# Antibody variants against a molybdopterin synthase sulfur carrier subunit

The starting design was an antibody Fv modelled against the molybdopterin synthase sulfur carrier subunit from unclassified Theionarchaea. Every structure and binding outcome here came from computation, not experiment.

Target sequence: MKVKFLGWIASLAGRREMDVAVETPVQLKEILPFSLRERNIIVIVNNKPGSEETVVKDNDHVTLMPVISGG

Starting design: VH: EVQLVQSGAEVKKPGESLKISCKGSGYTKGVRVIGWVRQMPGKGLEWMGMINIIISDIRYSPSFQGQVTISADKSITTAYLQWSSLKASDTAMYYCARPLSYRSPFVYDPWGQGTLVTVSS VL: DIVMTQTPLSSPVTLGQPASISCRSSQSLVSYYGNNVLSWLQQRPGQPPRLLIYKASTRASGVPDRFSGSGAGTDFTLKISRVEAEDVGVYYCMQDLHGTLTFGGGTKVEIK

Backbone model:
């Protein structure tokens, strides 16, 4: 599983991406860096909207990004 | 179904280094976060920090930041607590526990048996 | 940081009589999901801590029904309806609502 961190999410996570191996599906929040807990973030899993509760597996692609204000 | 087994008691002198371990056994897929707790002789419990062993992400209690190093080896489901230079005030019992801290209402189950560290001059 | 205050510090009790332990938090312990994230631990002499109660009032597996937890928000109570010799030890309340664990100072239950 590949997790990408965009914008200030990358600074807070201390990295732009991580590769995570999981043997069984888990909720995304169980593998997030502690620094991102209780942050308002946008979750994308396999190009679809998700959340911290989204169950992810080893071949998934996860992107975490800031809430974009305005337009 | 998950057990946490800690390394044995240690007797050390001030200035020596030390690394103690906490190994998960049984249903090790349920071990994602391991926390460390200190109990000084005759005192209460103090949270030292925790590690997500899947991603090697670490959080320290402010009181222990820079005082100890927490690490893990995911391949053997083991967390470590390490001192570069022990002090007599590090004499304590050290416990590991599995905290399910983000969503779980029960924070630590199970606990390890404890590792007694004695540092004396 | 959430401060956890326990009272009393020591609770000497006659065998078969009740004991009551109070825990107060500096902030509400109601989680994002609506649970009171408050646990009670028992530490018998010479043993590691063990979980007694979680979610304020739910007994952990194998815990006798003489142990009960109650309370919500910031004020919580552990009761032992009839203290037995095996209940001697130190009891801690504990929270990890935001991933930083804090413990109460402990209450020593002993037979007088």
């Amino acid at each position: 599983m590949k997790v990408k961190f965009l914008g200030w999410i990358a600074s807070l996570a201390g990295r732009r991406e991580m590769d995570v191996a999981v043997e069984t599906p888990v909720q995304l929040k169980e593998i997030l860096p502690f620094s991102l807990r209780e942050r308002n973030i946008i979750v994308i899993v396999n190009n679809k909207p998700g959340s911290e509760e989204t169950v992810v597996k080893d071949n998934d692609h996860v992107t975490l990004m800031p809430v974009i204000s305005g337009g | 179904e998950v057990q946490l087994v800690q390394s044995g008691a240690e007797v050390k002198k001030p200035g020596e280094s030390l690394k103690i371990s906490c190994k998960g056994s049984g249903y090790t897929k349920g071990v994602r976060v391991i926390g460390w707790v200190r109990q000084m002789p005759g005192k209460g419990l103090e949270w030292m920090g925790m590690i997500n062993i899947i991603i090697s992400d670490i959080r320290y209690s402010p009181s222990f930041q820079g005082q100890v190093t927490i690490s893990a080896d995911k391949s053997i489901t083991t967390a470590y607590l390490q001192w570069s230079s022990l002090k007599a005030s590090d004499t304590a019992m050290y416990y590991c526990a599995r905290p399910l801290s983000y969503r779980s209402p029960f924070v630590y189950d199970p606990w390890g048996q404890g590792t007694l560290v004695t540092v004396s001059s | 940081d959430i401060v956890m205050t326990q009272t009393p510090l020591s609770s000497p009790v006659t065998l078969g009589q009740p004991a009551s332990i109070s825990c107060r938090s500096s902030q509400s312990l109601v989680s994002y999901y609506g649970n009171n994230v408050l646990s009670w631990l028992q530490q018998r002499p010479g043993q590691p801590p063990r979980l007694l109660i979680y979610k304020a009032s739910t007994r952990a597996s194998g815990v006798p029904d003489r142990f009960s937890g109650s309370g919500a928000g910031t004020d919580f109570t552990l009761k032992i309806s009839r203290v037995e010799a095996e209940d001697v030890g130190v009891y801690y309340c504990m929270q990890d609502l935001h991933g930083t664990l804090t413990f109460g100072g402990g209450t020593k239950v002993e037979i007088k």

With residues numbered sequentially along each chain, heavy-chain Val33, Met50, Asn52, Asp57 and Arg59 surrounded target Phe34. Nearby, heavy-chain Ile54 and Ile55 covered a hydrophobic patch around target Ile31, and heavy-chain Arg32 formed a salt bridge with target Glu30. From CDR-H3, heavy-chain Tyr102 and Arg103 rested against target Lys29.

## Heavy-chain Arg32Trp, Met50Tyr and Arg103Tyr

With heavy-chain Arg32Trp, Met50Tyr and Arg103Tyr, predicted affinity decreased sharply from the start. The original residues had met target Glu30, Phe34 and Lys29, respectively. Bulky rings replaced flexible side chains and removed the charge paired with Glu30, but the design could not be placed reliably, and no single mutation could be blamed.

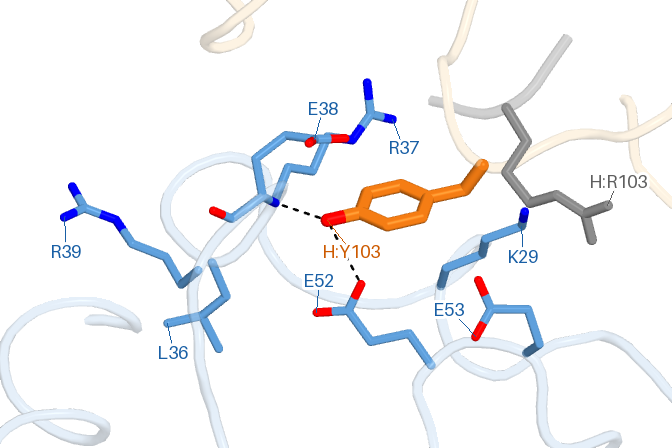
Heavy-chain Arg103Tyr near target Lys29, Arg37 and Glu52, with the old side chain gray, the new one orange and target residues blue. Dashes in these pictures mark polar contacts in a single prediction; some don't hold up in repeat predictions, and the text doesn't count them.

## Heavy-chain Asn52Met

Heavy-chain Asn52Met decreased predicted affinity. Asn52 had hydrogen-bonded to the backbone of target Glu30 while touching target Phe34. The new pose was uncertain, but methionine lacks the amide that donated this bond, a likely reason for the loss.

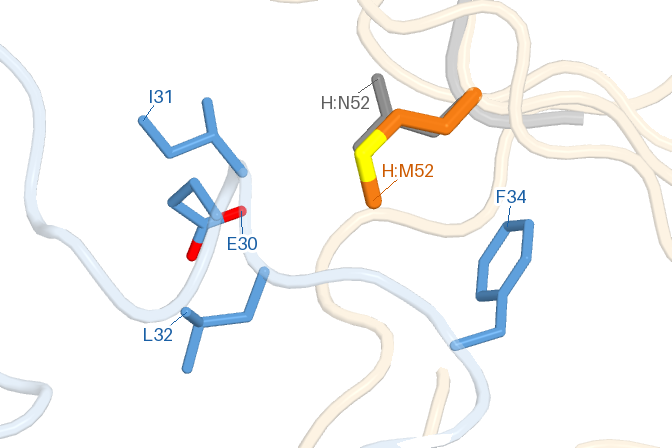
Heavy-chain Asn52Met beside target Glu30, Ile31 and Phe34.

## Heavy-chain Ile55Pro and Asp57Gly, light-chain Tyr33Phe

Combining heavy-chain Ile55Pro and Asp57Gly with light-chain Tyr33Phe brought a large decrease in predicted affinity. Ile55 had covered target Met18, Val20, Ile31 and Pro33, and Asp57 had hydrogen-bonded to the backbone of target Phe34. Light-chain Tyr33 had made no consistent contact. No dependable pose emerged, though proline and glycine may have both stripped contacts and reshaped CDR-H2.

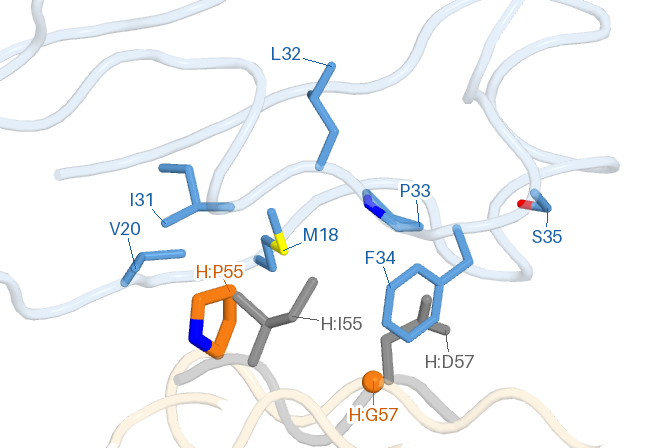
Heavy-chain Ile55Pro and Asp57Gly, overlaid on the earlier pose near target Met18, Val20, Pro33 and Phe34.

## Heavy-chain Arg32Leu, Ile55Leu and Ile58Asn

The design carrying heavy-chain Arg32Leu, Ile55Leu and Ile58Asn showed decreased predicted affinity. Leucine could not replace Arg32's salt bridge and may have fitted the hydrophobic patch differently from Ile55, while Ile58 had only grazed target Phe34. The binding geometry was unresolved, and these effects could not be separated.

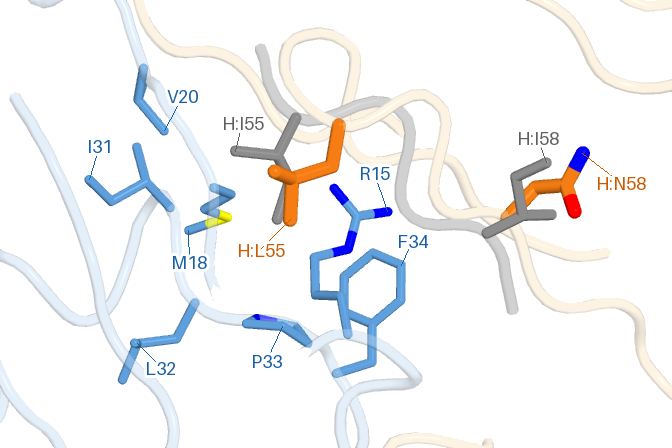
Heavy-chain Ile55Leu and Ile58Asn with target Met18, Val20, Ile31 and Phe34.

## Heavy-chain Arg59Tyr

Predicted affinity decreased with heavy-chain Arg59Tyr. Arg59 had lain against target Phe34, and arginine's flat, charged end can interact favorably with an aromatic ring. Tyrosine may have been a poorer partner, although there was no trustworthy pose to confirm it.

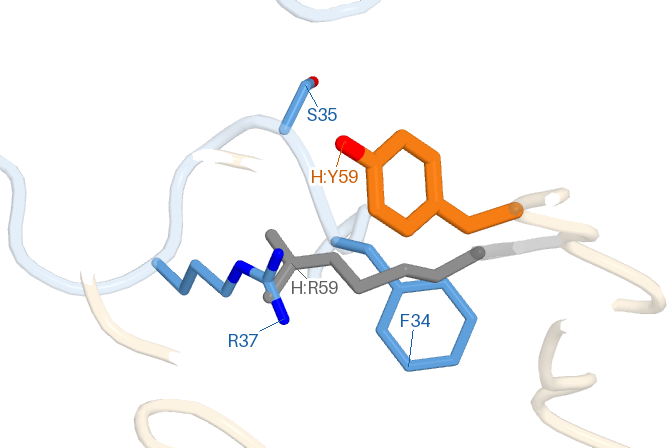
Heavy-chain Arg59Tyr near target Phe34, Ser35 and Arg37.

## Heavy-chain Asp57Ser

On its own, heavy-chain Asp57Ser greatly decreased predicted affinity. Asp57 had fitted against target Pro33 and Phe34 and hydrogen-bonded to the latter's backbone. The new contacts could not be assigned, but the shorter, uncharged serine probably could not reproduce that arrangement. The start remained the best design so far.

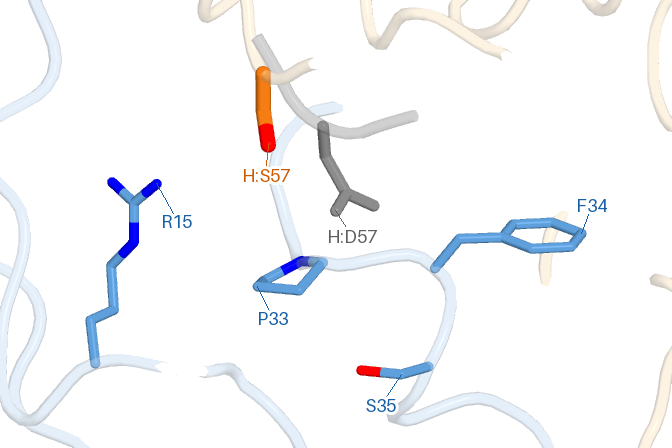
Heavy-chain Asp57Ser beside target Arg15, Pro33 and Phe34.

## Light-chain Tyr32Leu

Light-chain Tyr32Leu increased predicted affinity and was carried forward. The tyrosine had made no lasting contact, whereas leucine lay against target Glu38 and Arg39 and formed a backbone hydrogen bond to Glu38. Light-chain Asp96 also gained a backbone hydrogen bond to target Arg37, and light-chain Leu97 reached Glu38. The smaller side chain may have let the light chain settle against this target loop.

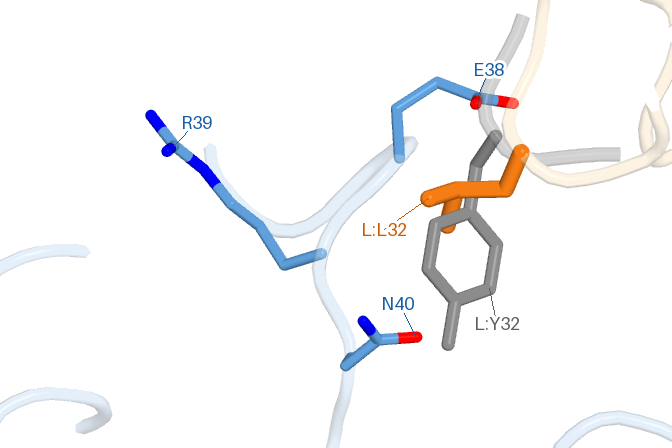
Light-chain Tyr32Leu near target Glu38, Arg39 and Asn40, with the earlier binder overlaid on the new pose.

## Heavy-chain Arg103Lys and Tyr108Leu, light-chain Gly99Asn

Heavy-chain Arg103Lys and Tyr108Leu with light-chain Gly99Asn left predicted affinity essentially unchanged and were not kept. In the best design so far, Arg103 formed salt bridges with target Glu38 and Glu52, but lysine merely brushed target Arg37. Asn99 added hydrogen bonds to Arg37 and the target Phe34 backbone, while position 108 stayed out of steady contact. Gains and losses may have cancelled.

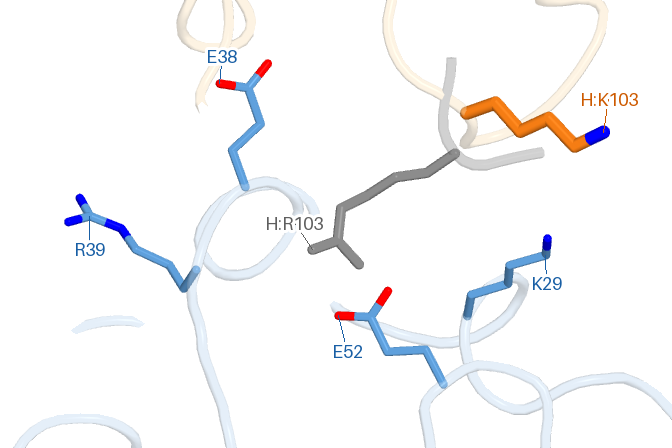
Heavy-chain Arg103Lys among target Lys29, Glu38, Arg39 and Glu52.

## Heavy-chain Arg103Met, light-chain Ser31Ile and Asp96Tyr

Heavy-chain Arg103Met, together with light-chain Ser31Ile and Asp96Tyr, decreased predicted affinity steeply. Methionine gave up the salt bridges to target Glu38 and Glu52, Tyr96 lost the backbone bond to target Arg37, and position 31 remained marginal. Light-chain Leu32 also lost its hold on target Glu38 and Arg39, suggesting that the combination disengaged this loop.

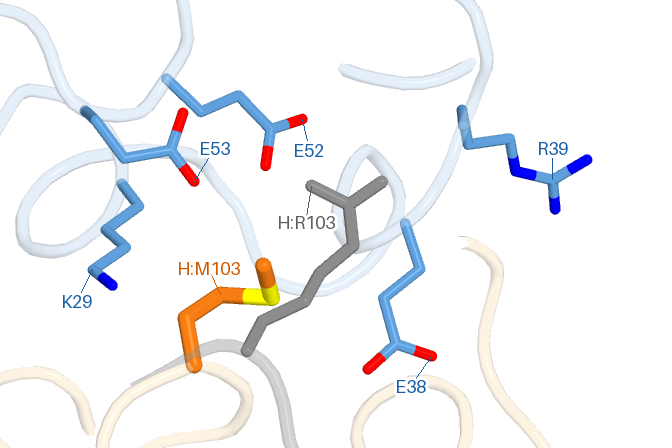
Heavy-chain Arg103Met near target Lys29, Glu38 and Glu52.

## Heavy-chain Arg32Lys and Asn52Tyr, light-chain Leu97His

When heavy-chain Arg32Lys and Asn52Tyr were joined by light-chain Leu97His, predicted affinity decreased greatly. Arg32 and Asn52 had engaged target Glu30, and Leu97 had touched target Glu38. No reliable placement was found. Replacing Asn52 was a plausible contributor, given the earlier methionine result, but this design did not isolate it.

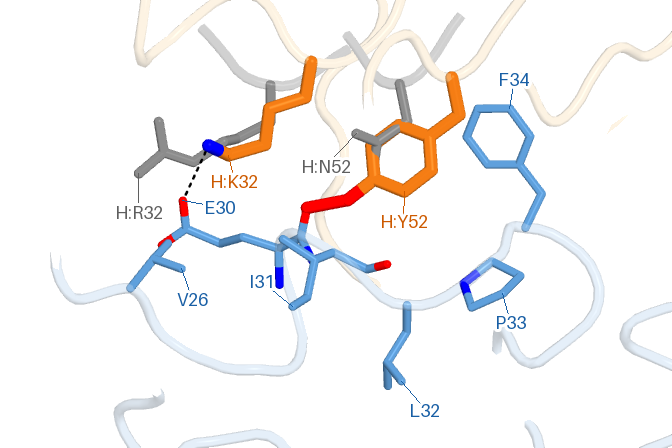
Heavy-chain Asn52Tyr and Arg32Lys with target Val26, Glu30 and Phe34.

## Heavy-chain Arg32Tyr

With heavy-chain Arg32Tyr, predicted affinity increased, and the mutation joined light-chain Tyr32Leu in the best design so far. Tyrosine surrendered the salt bridge but stayed against target Glu30 and reached target Val26. Light-chain Tyr33 gained contacts with target Ser51 and Glu52, while some others disappeared, including the bridge from heavy-chain Arg103 to Glu52. The new packing apparently outweighed those losses. Tryptophan, leucine and lysine had been tried here only in combinations, so their individual effects remained unknown.

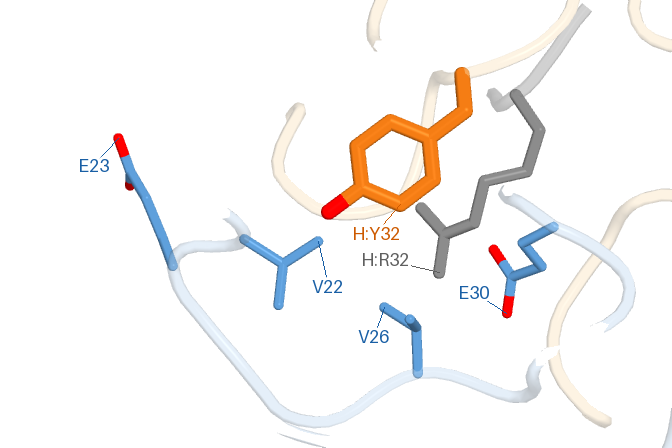
Heavy-chain Arg32Tyr beside target Val22, Glu23, Val26 and Glu30.

## Heavy-chain Arg59Phe

Heavy-chain Arg59Phe produced a decrease in predicted affinity. Phenylalanine still met target Phe34, but heavy-chain Tyr102 lost target Phe34 and Arg37, and light-chain Tyr33 lost target Ser51. Both aromatic replacements had now fared worse, suggesting that arginine's charge or flexibility mattered beyond simple contact.

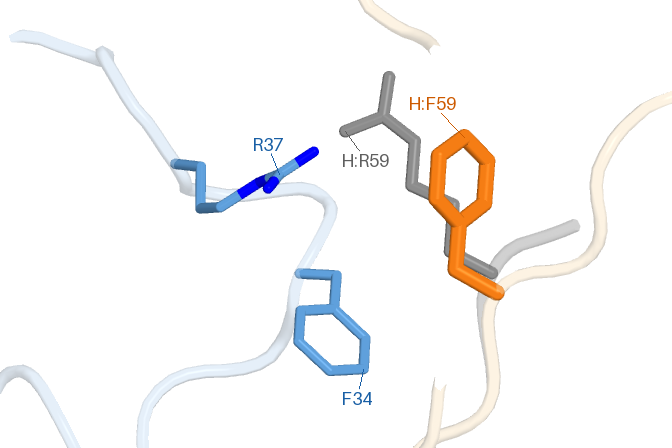
Heavy-chain Arg59Phe next to target Phe34 and Arg37.

## Heavy-chain Lys29Tyr and Arg103His, light-chain Leu32Ala

For heavy-chain Lys29Tyr and Arg103His with light-chain Leu32Ala, predicted affinity decreased. Tyr29 traded a salt bridge with target Glu23 for contact with target Pro25, Val26 and Val55, and His103 reached target Glu52. However, Ala32 lost the backbone bond to target Glu38 and only skimmed that residue, while heavy-chain Tyr32 lost target Glu30. The added contacts seemingly did not compensate.

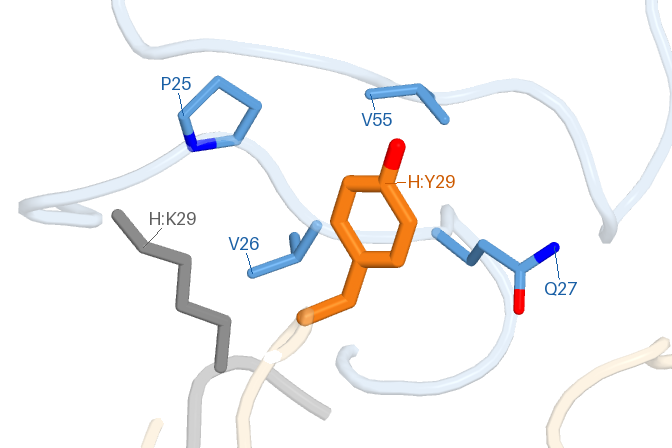
Heavy-chain Lys29Tyr near target Pro25, Val26 and Val55, with the earlier binder overlaid on the new pose.

## Heavy-chain Tyr102Ile

Heavy-chain Tyr102Ile decreased predicted affinity. Tyrosine had spanned target Phe34 and Arg37, whereas isoleucine made only glancing contact with target Gln27. Heavy-chain Phe106 and light-chain Asp96 picked up Arg37, but light-chain Tyr33 lost contacts along target Ser51 to Glu53. The shorter side chain may have shifted how the binder sat.

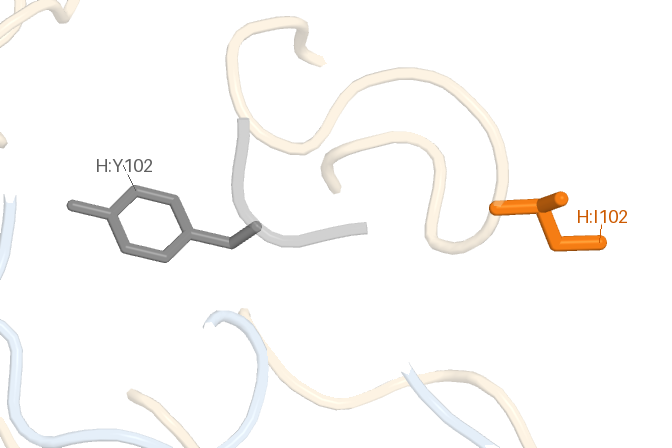
Heavy-chain Tyr102Ile, with the earlier binder overlaid on the new pose and no target residue near enough to draw.

## Heavy-chain Pro99Gly, Leu100Val and Pro105Val

Together, heavy-chain Pro99Gly, Leu100Val and Pro105Val increased predicted affinity and were kept. The new residues scarcely met the target, but heavy-chain Ser101 and Ser104 gained backbone hydrogen bonds to target Glu30 and Lys29, respectively. Heavy-chain Tyr102 released target Phe34 and Arg37, and heavy-chain Lys29 left target Thr24. Replacing the prolines may have allowed CDR-H3 to take a better-fitting shape, although no mutation was tested alone.

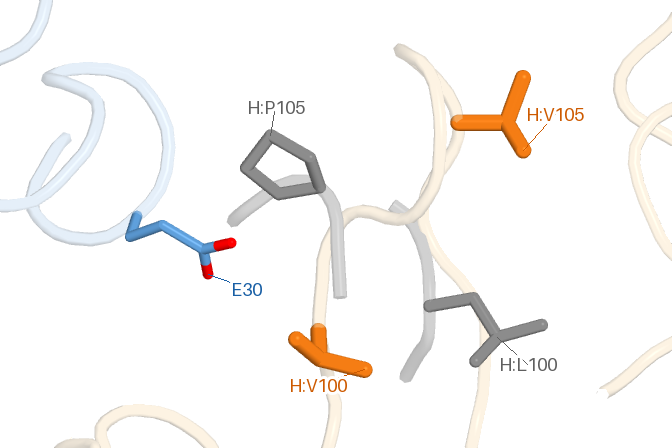
Heavy-chain Pro105Val and Leu100Val near target Glu30, with the earlier binder overlaid on the new pose.

## The final design

The best design overall carried light-chain Tyr32Leu and heavy-chain Arg32Tyr, Pro99Gly, Leu100Val and Pro105Val. Its predicted affinity was far above that of the start, and its interface was modelled with confidence.

Final sequence: VH: EVQLVQSGAEVKKPGESLKISCKGSGYTKGVYVIGWVRQMPGKGLEWMGMINIIISDIRYSPSFQGQVTISADKSITTAYLQWSSLKASDTAMYYCARGVSYRSVFVYDPWGQGTLVTVSS VL: DIVMTQTPLSSPVTLGQPASISCRSSQSLVSLYGNNVLSWLQQRPGQPPRLLIYKASTRASGVPDRFSGSGAGTDFTLKISRVEAEDVGVYYCMQDLHGTLTFGGGTKVEIK

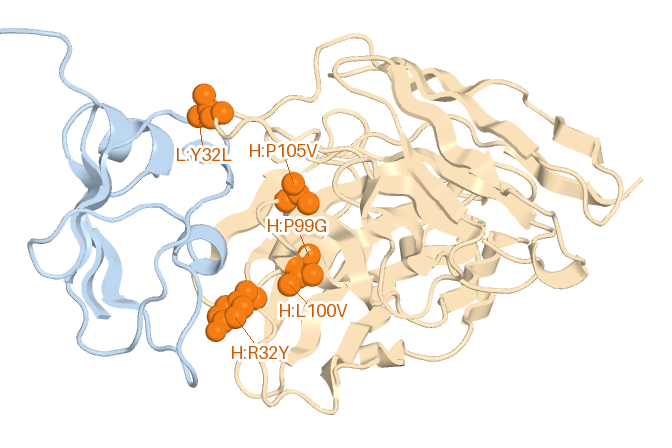
The final complex, with the target pale blue, the binder pale orange and side chains that differ from the start as orange spheres.

## What this target wanted from a binder

The predictions favored enclosing target Phe34 with heavy-chain Val33, Met50, Asn52, Asp57 and Arg59. Asn52 and Asp57 supplied compact polar groups that bonded to the target backbone, and arginine outperformed aromatic rings at position 59. Heavy-chain Ile55 gave hydrophobic cover to the patch around target Met18, Val20 and Ile31, though it was never changed alone.

Around that core, the predictions favored tyrosine at heavy-chain 32 against target Val26 and Glu30, and a CDR-H3 that brought heavy-chain Ser101 and Ser104 within hydrogen-bonding reach of target Lys29 and Glu30. The target loop from Arg37 to Asn40 was best served by leucine at light-chain 32, with acidic light-chain Asp96 pairing with Arg37.

They argued against replacing heavy-chain Asn52 with larger side chains, shortening heavy-chain Asp57, making heavy-chain Arg59 aromatic or loosening the light chain's hold on target Glu38. Isoleucine at heavy-chain 102 was also disfavored, at least before the surrounding loop was changed.